Biochemist: An arginine follows two methionines near the end of our target, a flowering-plant cysteine dioxygenase, putting a charge beside greasy side chains. What suits such a surface?

The target: MGPGTVPPPKDVGTMRSYLDKMRPEDFGLSADLEFFKTSSPVNGNPTIAYATIYSCDNFSMCMFFLPPTAVIPLHNHPGMTVFSKLLLGTMHITSYDFVDPSISDEATPSNFKLARLVVDSDFTAPCKTCTLYPASGGNMHTFRAITPCAVLDVLGPPYSKEDDRDCTYYRASPYSRISDEFVDRDGERDNDLYLLEEIEVPQELKMMRVLSWIFLSC

The starting nanobody: QVQLQESGGGLVQPGGSLRLSCAASGRIRQITGASWFRQAPGKEREFVAVAQWGSGKTFYADSVQGRFTVSRDDAKNTVYLQMNSLKPEDTAVYYCAIEVLEGFPRFKTYWGQGTQVTVSA

This is the structural model for those sequences.
Amino acid sequence: MGPGTVPPPKDVGTMRSYLDKMRPEDFGLSADLEFFKTSSPVNGNPTIAYATIYSCDNFSMCMFFLPPTAVIPLHNHPGMTVFSKLLLGTMHITSYDFVDPSISDEATPSNFKLARLVVDSDFTAPCKTCTLYPASGGNMHTFRAITPCAVLDVLGPPYSKEDDRDCTYYRASPYSRISDEFVDRDGERDNDLYLLEEIEVPQELKMMRVLSWIFLSC
Amino acid sequence: QVQLQESGGGLVQPGGSLRLSCAASGRIRQITGASWFRQAPGKEREFVAVAQWGSGKTFYADSVQGRFTVSRDDAKNTVYLQMNSLKPEDTAVYYCAIEVLEGFPRFKTYWGQGTQVTVSA
């Protein structure tokens, strides 16, 4: 599994099967972790905790801890295949994939791209592992925690500025209001199309890095 | 981008106290943590203390527990190390390190240039 490659379907199936069997108890996780209680500011944005479990040139494995209301902003995974296992809690996931560039007209500004909504749903652990690919499966996504959540991600390959795989952030807006007659060369003219605008990393994003989630229980 | 200004070091007698400061300036999106390390002559750099912004927690090396205290002034983007009951073995160059969130999930650590602390009779 090298940089920029998509794993064979058999290897994807094997990874999904392994991740689907994981339980929060296997990691000592529960909604009662002190981190989830103390990271709820009065009227500000909660802090998301991030831990790297393993990393090499070909893949990385990391864990995110989201207190209720925390948001991982809408972002992409360029040239990457990513497995996301919701280990704990309930979260709302919204995801998109870019549509064929031939559908967008030439007048579209360079920092806007047309995308199709893939997922817009609540997910509650235990649930099946989500998989996204370079051009499908909801390569751009945002997570909003409803309850305390823990998400295990396996990224292949990892983000790398040197290999032009840096994270880009987006704001989505409905597209049919903007150009509904011109939008759809494939005959798909509906309300699942969005314009994704490139933006700077949101200032309301608050994160902390931890060596292990065990540090969150004190 | 981000510059650190360390101060407060010097010569002190055993049992004395010093307060180190580490002021961060420049383009700072979000400080997520700050830590202190030290390096005595001929030794490896060792961890002294860390403060985490998100959790509000602090952690100390066993050798300084109960004698050193990390504190911060968020309005000034400044971190302090209060060092009490100093011993000759505390003699070292002390470095601060500030962790900044620059993007999701991109963290970058900035290091100060070090300040000398000498504890001698």
């Amino acid at each position: 599994m090298g940089p920029g490659t998509v794993p064979p379907p058999k290897d994807v199936g094997t990874m999904r099967s392994y991740l689907d069997k994981m339980r929060p108890e296997d990691f000592g996780l529960s909604a009662d972790l002190e981190f989830f209680k103390t990271s709820s500011p009065v009227n500000g944005n909660p802090t998301i905790a991030y831990a790297t479990i393993y990393s090499c040139d070909n893949f990385s494995m990391c864990m995110f801890f989201l207190p209720p209301t925390a948001v991982i902003p809408l972002h992409n995974h360029p040239g990457m295949t990513v497995f996301s296992k919701l280990l704990l809690g309930t979260m709302h996931i919204t995801s998109y994939d870019f549509v064929d560039p031939s559908i967008s007209d030439e007048a579209t500004p360079s920092n806007f791209k047309l995308a199709r909504l893939v997922v817009d749903s609540d997910f509650t652990a235990p649930c099946k592992t989500c998989t996204l690919y370079p051009a499908s499966g909801g390569n751009m996504h945002t997570f909003r925690a409803i309850t305390p959540c823990a998400v295990l991600d396996v990224l292949g390959p990892p983000y790398s500025k040197e290999d032009d795989r840096d994270c880009t952030y987006y704001r989505a807006s409905p597209y049919s209001r903007i150009s509904d007659e011109f939008v759809d060369r494939d005959g798909e003219r509906d309300n699942d199309l969005y314009l994704l605008e490139e933006i700077e990393v949101p200032q309301e994003l608050k994160m902390m890095r931890v060596l292990s989630w065990i540090f969150l229980s004190c | 981008q981000v510059q650190l200004q360390e101060s407060g070091g010097g010569l002190v007698q055993p049992g004395g106290s010093l307060r180190l400061s580490c002021a961060a300036s420049g383009r700072i999106r979000q400080i997520t943590g700050a830590s202190w390390f030290r390096q005595a002559p001929g030794k490896e750099r060792e961890f002294v203390a860390v403060a985490q912004w998100g959790s509000g927690k602090t952690f100390y090396a066993d050798s300084v527990q109960g004698r050193f205290t990390v504190s911060r002034d968020d309005a000034k983007n400044t971190v302090y190390l209060q060092m009490n009951s100093l011993k000759p073995e505390d003699t070292a160059v002390y470095y601060c390190a500030i962790e900044v969130l620059e993007g999701f999930p991109r963290f970058k650590t900035y290091w100060g240039q070090g300040t000398q602390v000498t504890v001698s009779a």

Structural biologist: Every structure and ranking here is a computed prediction, with nothing measured at the bench. Numbering runs sequentially along each chain, not by antibody convention.

Biochemist: What about glutamate in place of Ile31, in the binder's CDR1?

Structural biologist: It ranks lower than the start. Neither docks convincingly, so contacts cannot say why.

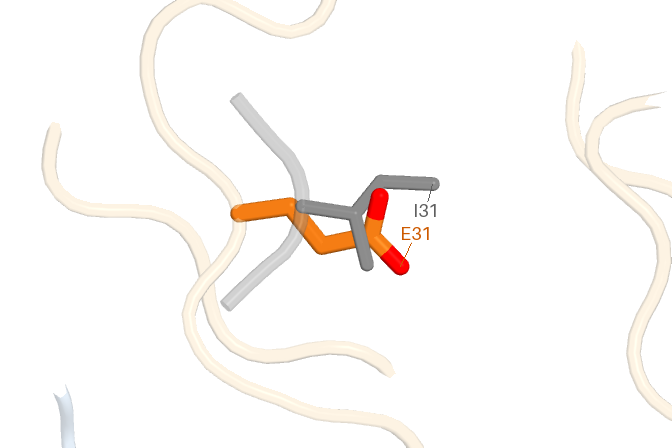
Glutamate (orange) in place of Ile31 (gray, overlaid), with no target residue (blue in other close-ups) near enough to draw. In every panel, a dashed line is a polar contact in that particular model; the description keeps to bonds found in a majority of the models.

Biochemist: Threonine in place of Gly103, in CDR3?

Structural biologist: That scores below the start, again without a dependable pose. The start remains the current lead.

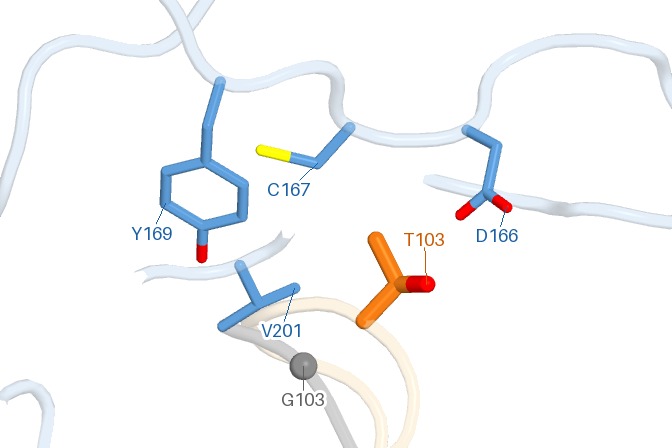
Threonine in place of Gly103, with target Tyr169 and Val201.

Biochemist: Phenylalanine in place of CDR2's Gly56, with aspartate in place of CDR3's Glu99?

Structural biologist: This candidate ranks higher and becomes the current lead. A defined pose emerges, with binder Asp99 forming a salt bridge to target Arg209, the arginine you mention. Binder Phe56 finds no consistent partner. The shorter acid may position its charge better, though the changes come together.

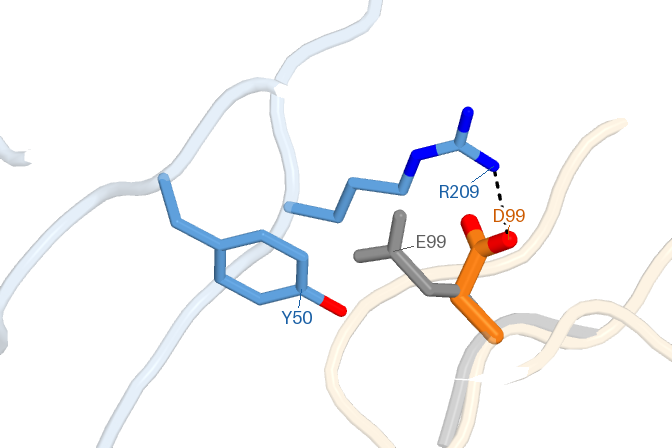
Aspartate in place of Glu99, overlaid, with target Tyr50 and Arg209.

Biochemist: Threonine in place of Gly103, plus leucine in place of Phe104?

Structural biologist: Far lower, with no reliable pose. In the current lead, Gly103 grazes target Tyr169, while Phe104 nestles among target Phe64, Ile72, His75, Tyr169, Leu205 and Met207. Leucine may fit that largely hydrophobic pocket poorly, but either change could be responsible.

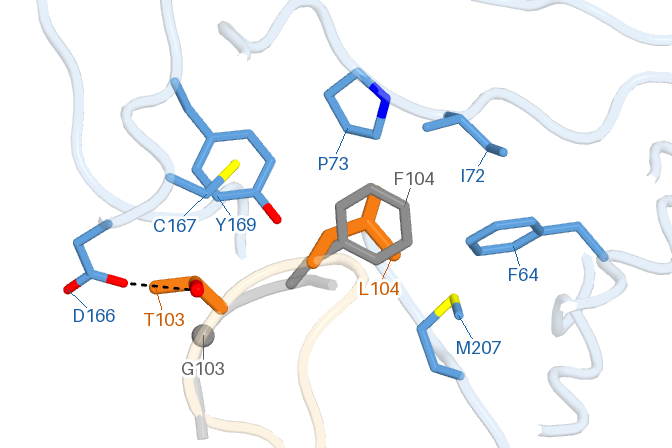
Leucine in place of Phe104 and threonine in place of Gly103, with target Phe64, Ile72 and Tyr169.

Biochemist: Threonine in place of CDR2's Ser55, and isoleucine in place of Phe104?

Structural biologist: They rank about level with the current lead, so neither stays. Isoleucine keeps most of the pocket, suggesting a ring is not essential. Threonine retains serine's contact with target Met208 and adds Phe35, but binder Thr32 loses its hydrogen bonds. Gains and losses may cancel.

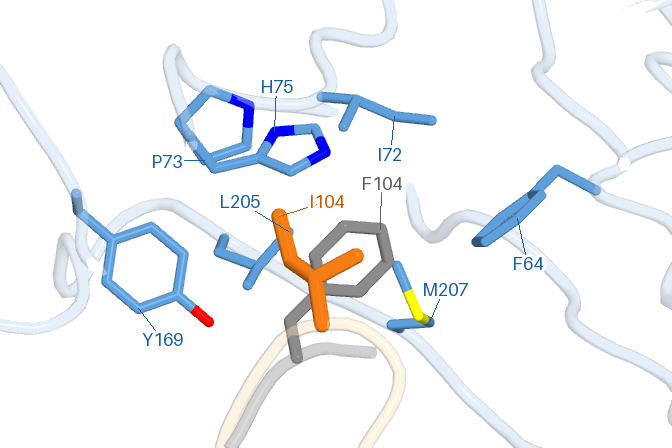
Isoleucine in place of Phe104, with target Phe64, His75 and Tyr169.

Biochemist: Aspartate in place of CDR2's Gln52, and glutamate in place of Asp99?

Structural biologist: The pair scores far below the current lead. Gln52's packing against target Met208 and Asp99's salt bridge give way to uncertain docking.

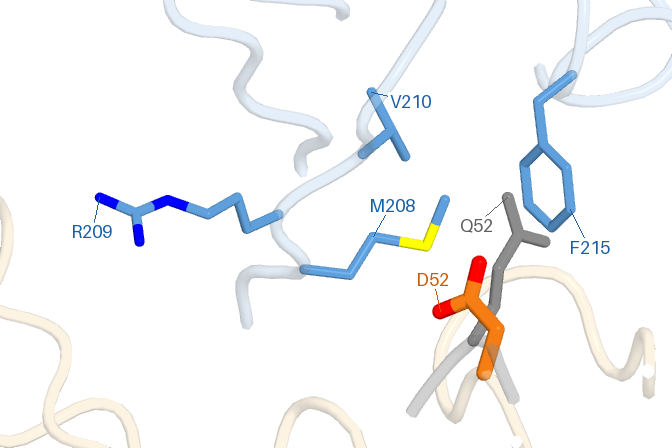
Aspartate in place of Gln52, with target Met208 and Arg209.

Biochemist: And glutamate in place of Asp99 with asparagine in place of CDR2's Lys57?

Structural biologist: Also far lower, with no settled pose. The current lead's Lys57 hydrogen-bonds to the backbone of target Cys218. Both candidates restore glutamate, which suggests the acid's length matters, although neither isolates it.

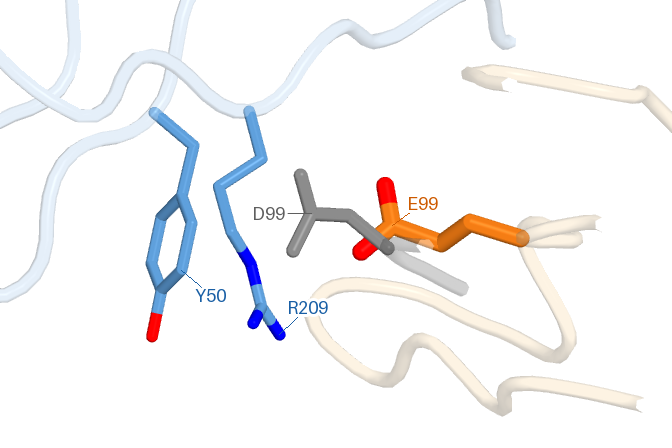
Glutamate in place of Asp99, with target Tyr50 and Arg209.

Biochemist: Take aspartate in place of Gln52, glycine in place of Ser55 and, in CDR3, phenylalanine in place of Leu101 and glycine in place of Pro105.

Structural biologist: That ranks far higher, and all four carry forward. Where leucine meets target Met207, phenylalanine covers Leu205 too, plausibly burying more hydrophobic surface. Binder positions 52 and 55 release target Met208, which binder Phe56 picks up. Proline's packing against target Tyr159 and Cys167 passes to binder Phe104. The glycines may make room for these rings, but no single change earns the credit.

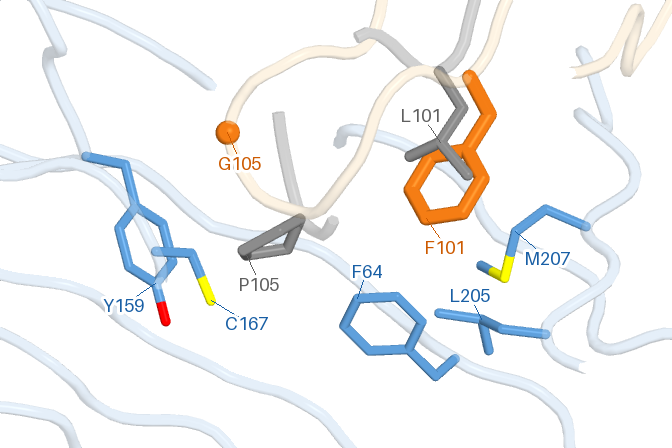
Phenylalanine in place of Leu101 and glycine in place of Pro105, with target Tyr159, Leu205 and Met207.

Biochemist: Methionine in place of Arg106, in CDR3?

Structural biologist: Essentially a tie, so arginine stays. It pairs with target Asp166 but sits near the like-charged Lys161. Methionine instead rests against target Tyr159 and Lys161, perhaps shedding attraction and repulsion in equal measure.

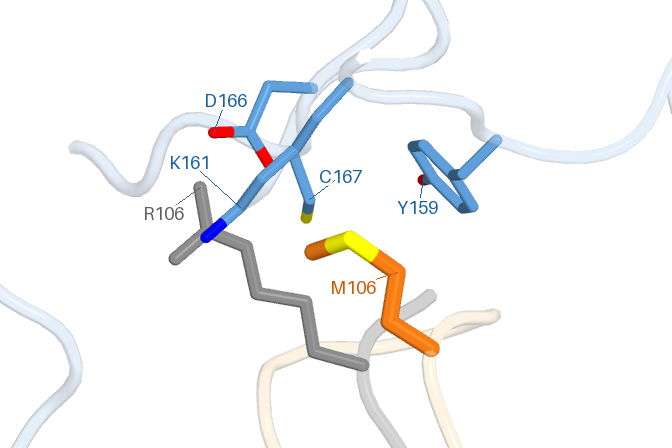
Methionine in place of Arg106, with target Tyr159, Lys161 and Asp166.

Biochemist: Across the three loops, glutamate in place of Arg29, arginine in place of Gly54, lysine in place of Asp99 and glutamine in place of Thr109?

Structural biologist: This scores far below the current lead and has no trustworthy pose. Beforehand, binder Arg29 hydrogen-bonds to the target backbone, Gly54 brushes target Met208, and Asp99 and Thr109 both hold target Arg209. Lysine might repel that arginine, among several possible causes.

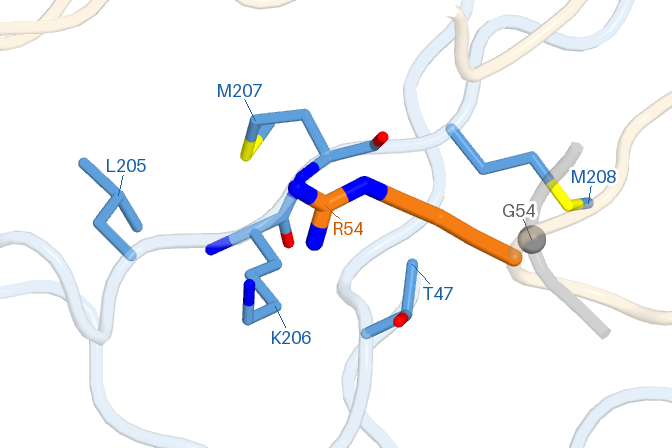
Arginine in place of Gly54, laid onto the earlier pose, with target Thr47 and Met208.

Biochemist: Within CDR3, tyrosine in place of Phe104 and arginine in place of Phe107?

Structural biologist: Far lower, and the docking becomes uncertain. Phe104's pocket may not accommodate a hydroxyl, or a charge may be unwelcome where Phe107 lies against target Tyr50 and Met207.

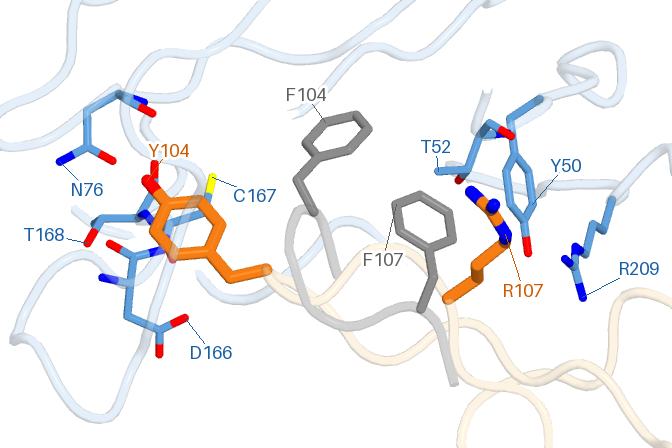
Tyrosine in place of Phe104 and arginine in place of Phe107, laid onto the earlier pose, with target Tyr50, Cys167 and Arg209.

Biochemist: Just leucine in place of Phe107?

Structural biologist: It ranks lower. Leucine keeps target Tyr50 but misses Met207, and binder Thr32 loses its hold on that tyrosine. The broader ring seems to support this whole cluster.

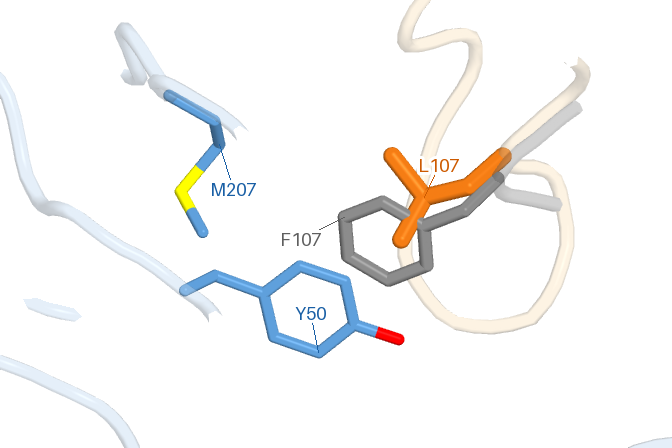
Leucine in place of Phe107, with target Tyr50 and Met207.

Biochemist: In CDR1 and CDR2, aspartate in place of Gln30, isoleucine in place of Thr32, serine in place of Gly55 and tyrosine in place of Lys57?

Structural biologist: Together they score far below the current lead, leaving no clear pose. Before the changes, Gln30 hydrogen-bonds to target Met207's backbone, Thr32 to target Tyr50 and Arg209's backbone, and Lys57 to target Cys218's, while Gly55 skims target Thr38. Disturbing those bonds may be the cost; isoleucine, for instance, lacks threonine's hydroxyl.

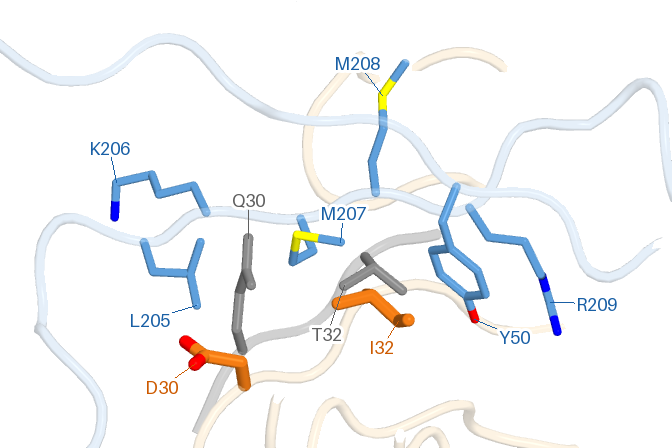
Isoleucine in place of Thr32 and aspartate in place of Gln30, with target Tyr50, Met207 and Arg209.

Biochemist: What does threonine in place of Gly103 do in the current lead?

Structural biologist: It ranks higher and is kept. Glycine only brushes target Tyr169 and Val201, whereas threonine hydrogen-bonds to that tyrosine. Binder Gln30 also gains a bond to target Leu205's backbone, and binder Val50 meets target Leu211. Since this change ranks lower in the starting design, and alongside leucine at 104, its benefit probably depends on the surrounding loop.

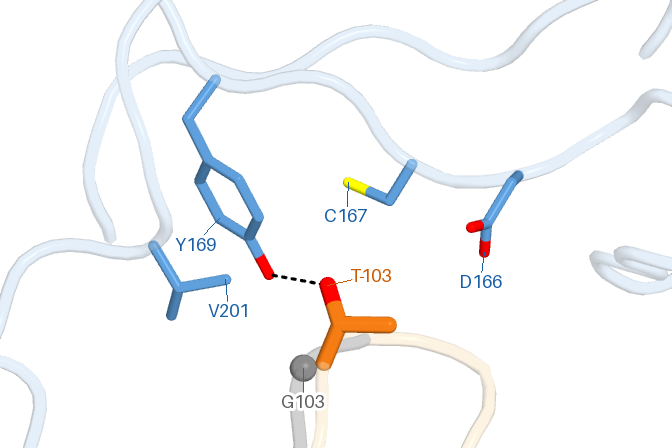
Threonine in place of Gly103, with target Cys167, Tyr169 and Val201.

Biochemist: Proline in place of CDR3's Thr109?

Structural biologist: Far lower. Threonine's hydrogen bond to target Arg209 disappears, and proline makes no lasting contact. Binder contacts with target Leu211, Phe215 and Cys218 are also lost, so its rigid ring may distort the loop.

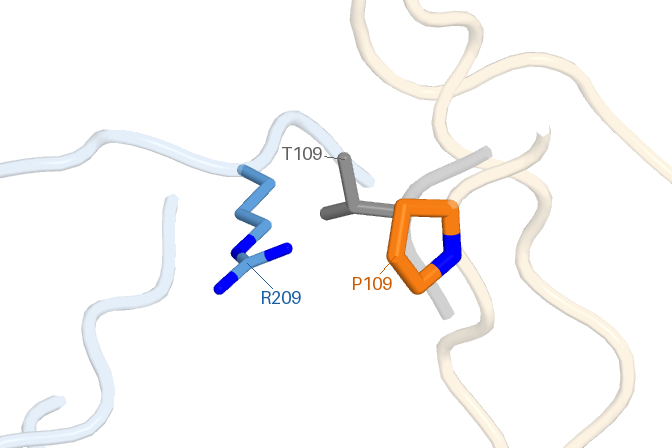
Proline in place of Thr109, with target Arg209.

Biochemist: Asparagine in place of Ile31, leucine in place of Phe56, aspartate in place of Lys57 and tryptophan in place of Asp99?

Structural biologist: This candidate scores far below the current lead, and its pose shifts. Position 31 still touches only lightly. Leucine loses phenylalanine's packing with target Glu34, Phe35, Met208, Phe215 and Leu216, and aspartate lets go of target Cys218. Tryptophan meets target Arg209 but cannot form a salt bridge. Any of these losses could contribute.

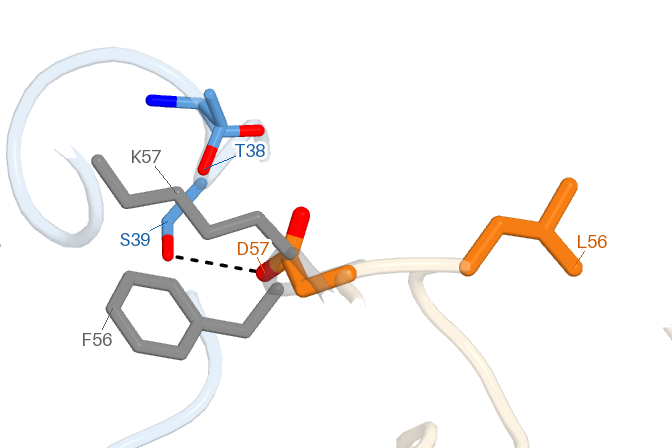
Leucine in place of Phe56 and aspartate in place of Lys57, overlaid, with target Thr38 and Ser39.

Biochemist: Which design is best overall?

Structural biologist: The one carrying Asp52, Gly55, Phe56, Asp99, Phe101, Thr103 and Gly105. It ranks far above the start, with moderate confidence in its predicted interface.

Its sequence: QVQLQESGGGLVQPGGSLRLSCAASGRIRQITGASWFRQAPGKEREFVAVADWGGFKTFYADSVQGRFTVSRDDAKNTVYLQMNSLKPEDTAVYYCAIDVFETFGRFKTYWGQGTQVTVSA

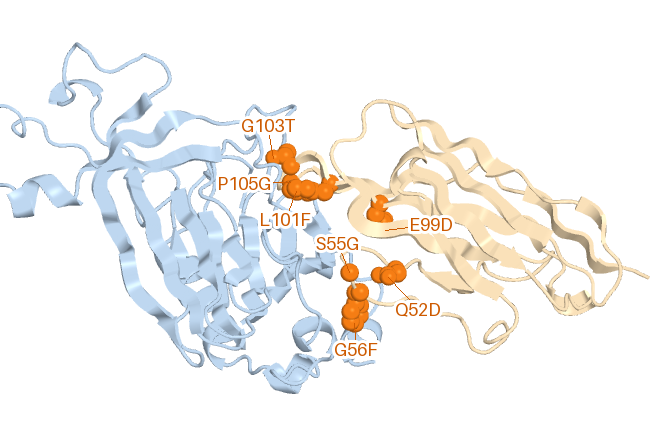
The final complex, target pale blue and binder pale orange, with side chains that differ from the start as orange spheres.

Biochemist: So what does this target want?

Structural biologist: The predictions favor a short acid at binder position 99 and threonine at 109, both engaging target Arg209. They favor hydrophobic bulk nearby: phenylalanines at 56, 101 and 107 against the target's methionines, and another in the pocket at 104, where isoleucine also appears tolerable. Binder Gln30, Thr32, Lys57 and, in a suitable loop, Thr103 supply hydrogen bonds, while 106 accepts arginine or methionine.

They disfavor proline at 109 and leucine at 107. Less certainly, because those changes come in groups, they also disfavor lengthening or reversing the acid at 99, adding polarity at 104 and 107, and replacing the hydrogen-bonding residues at 30, 32 and 57.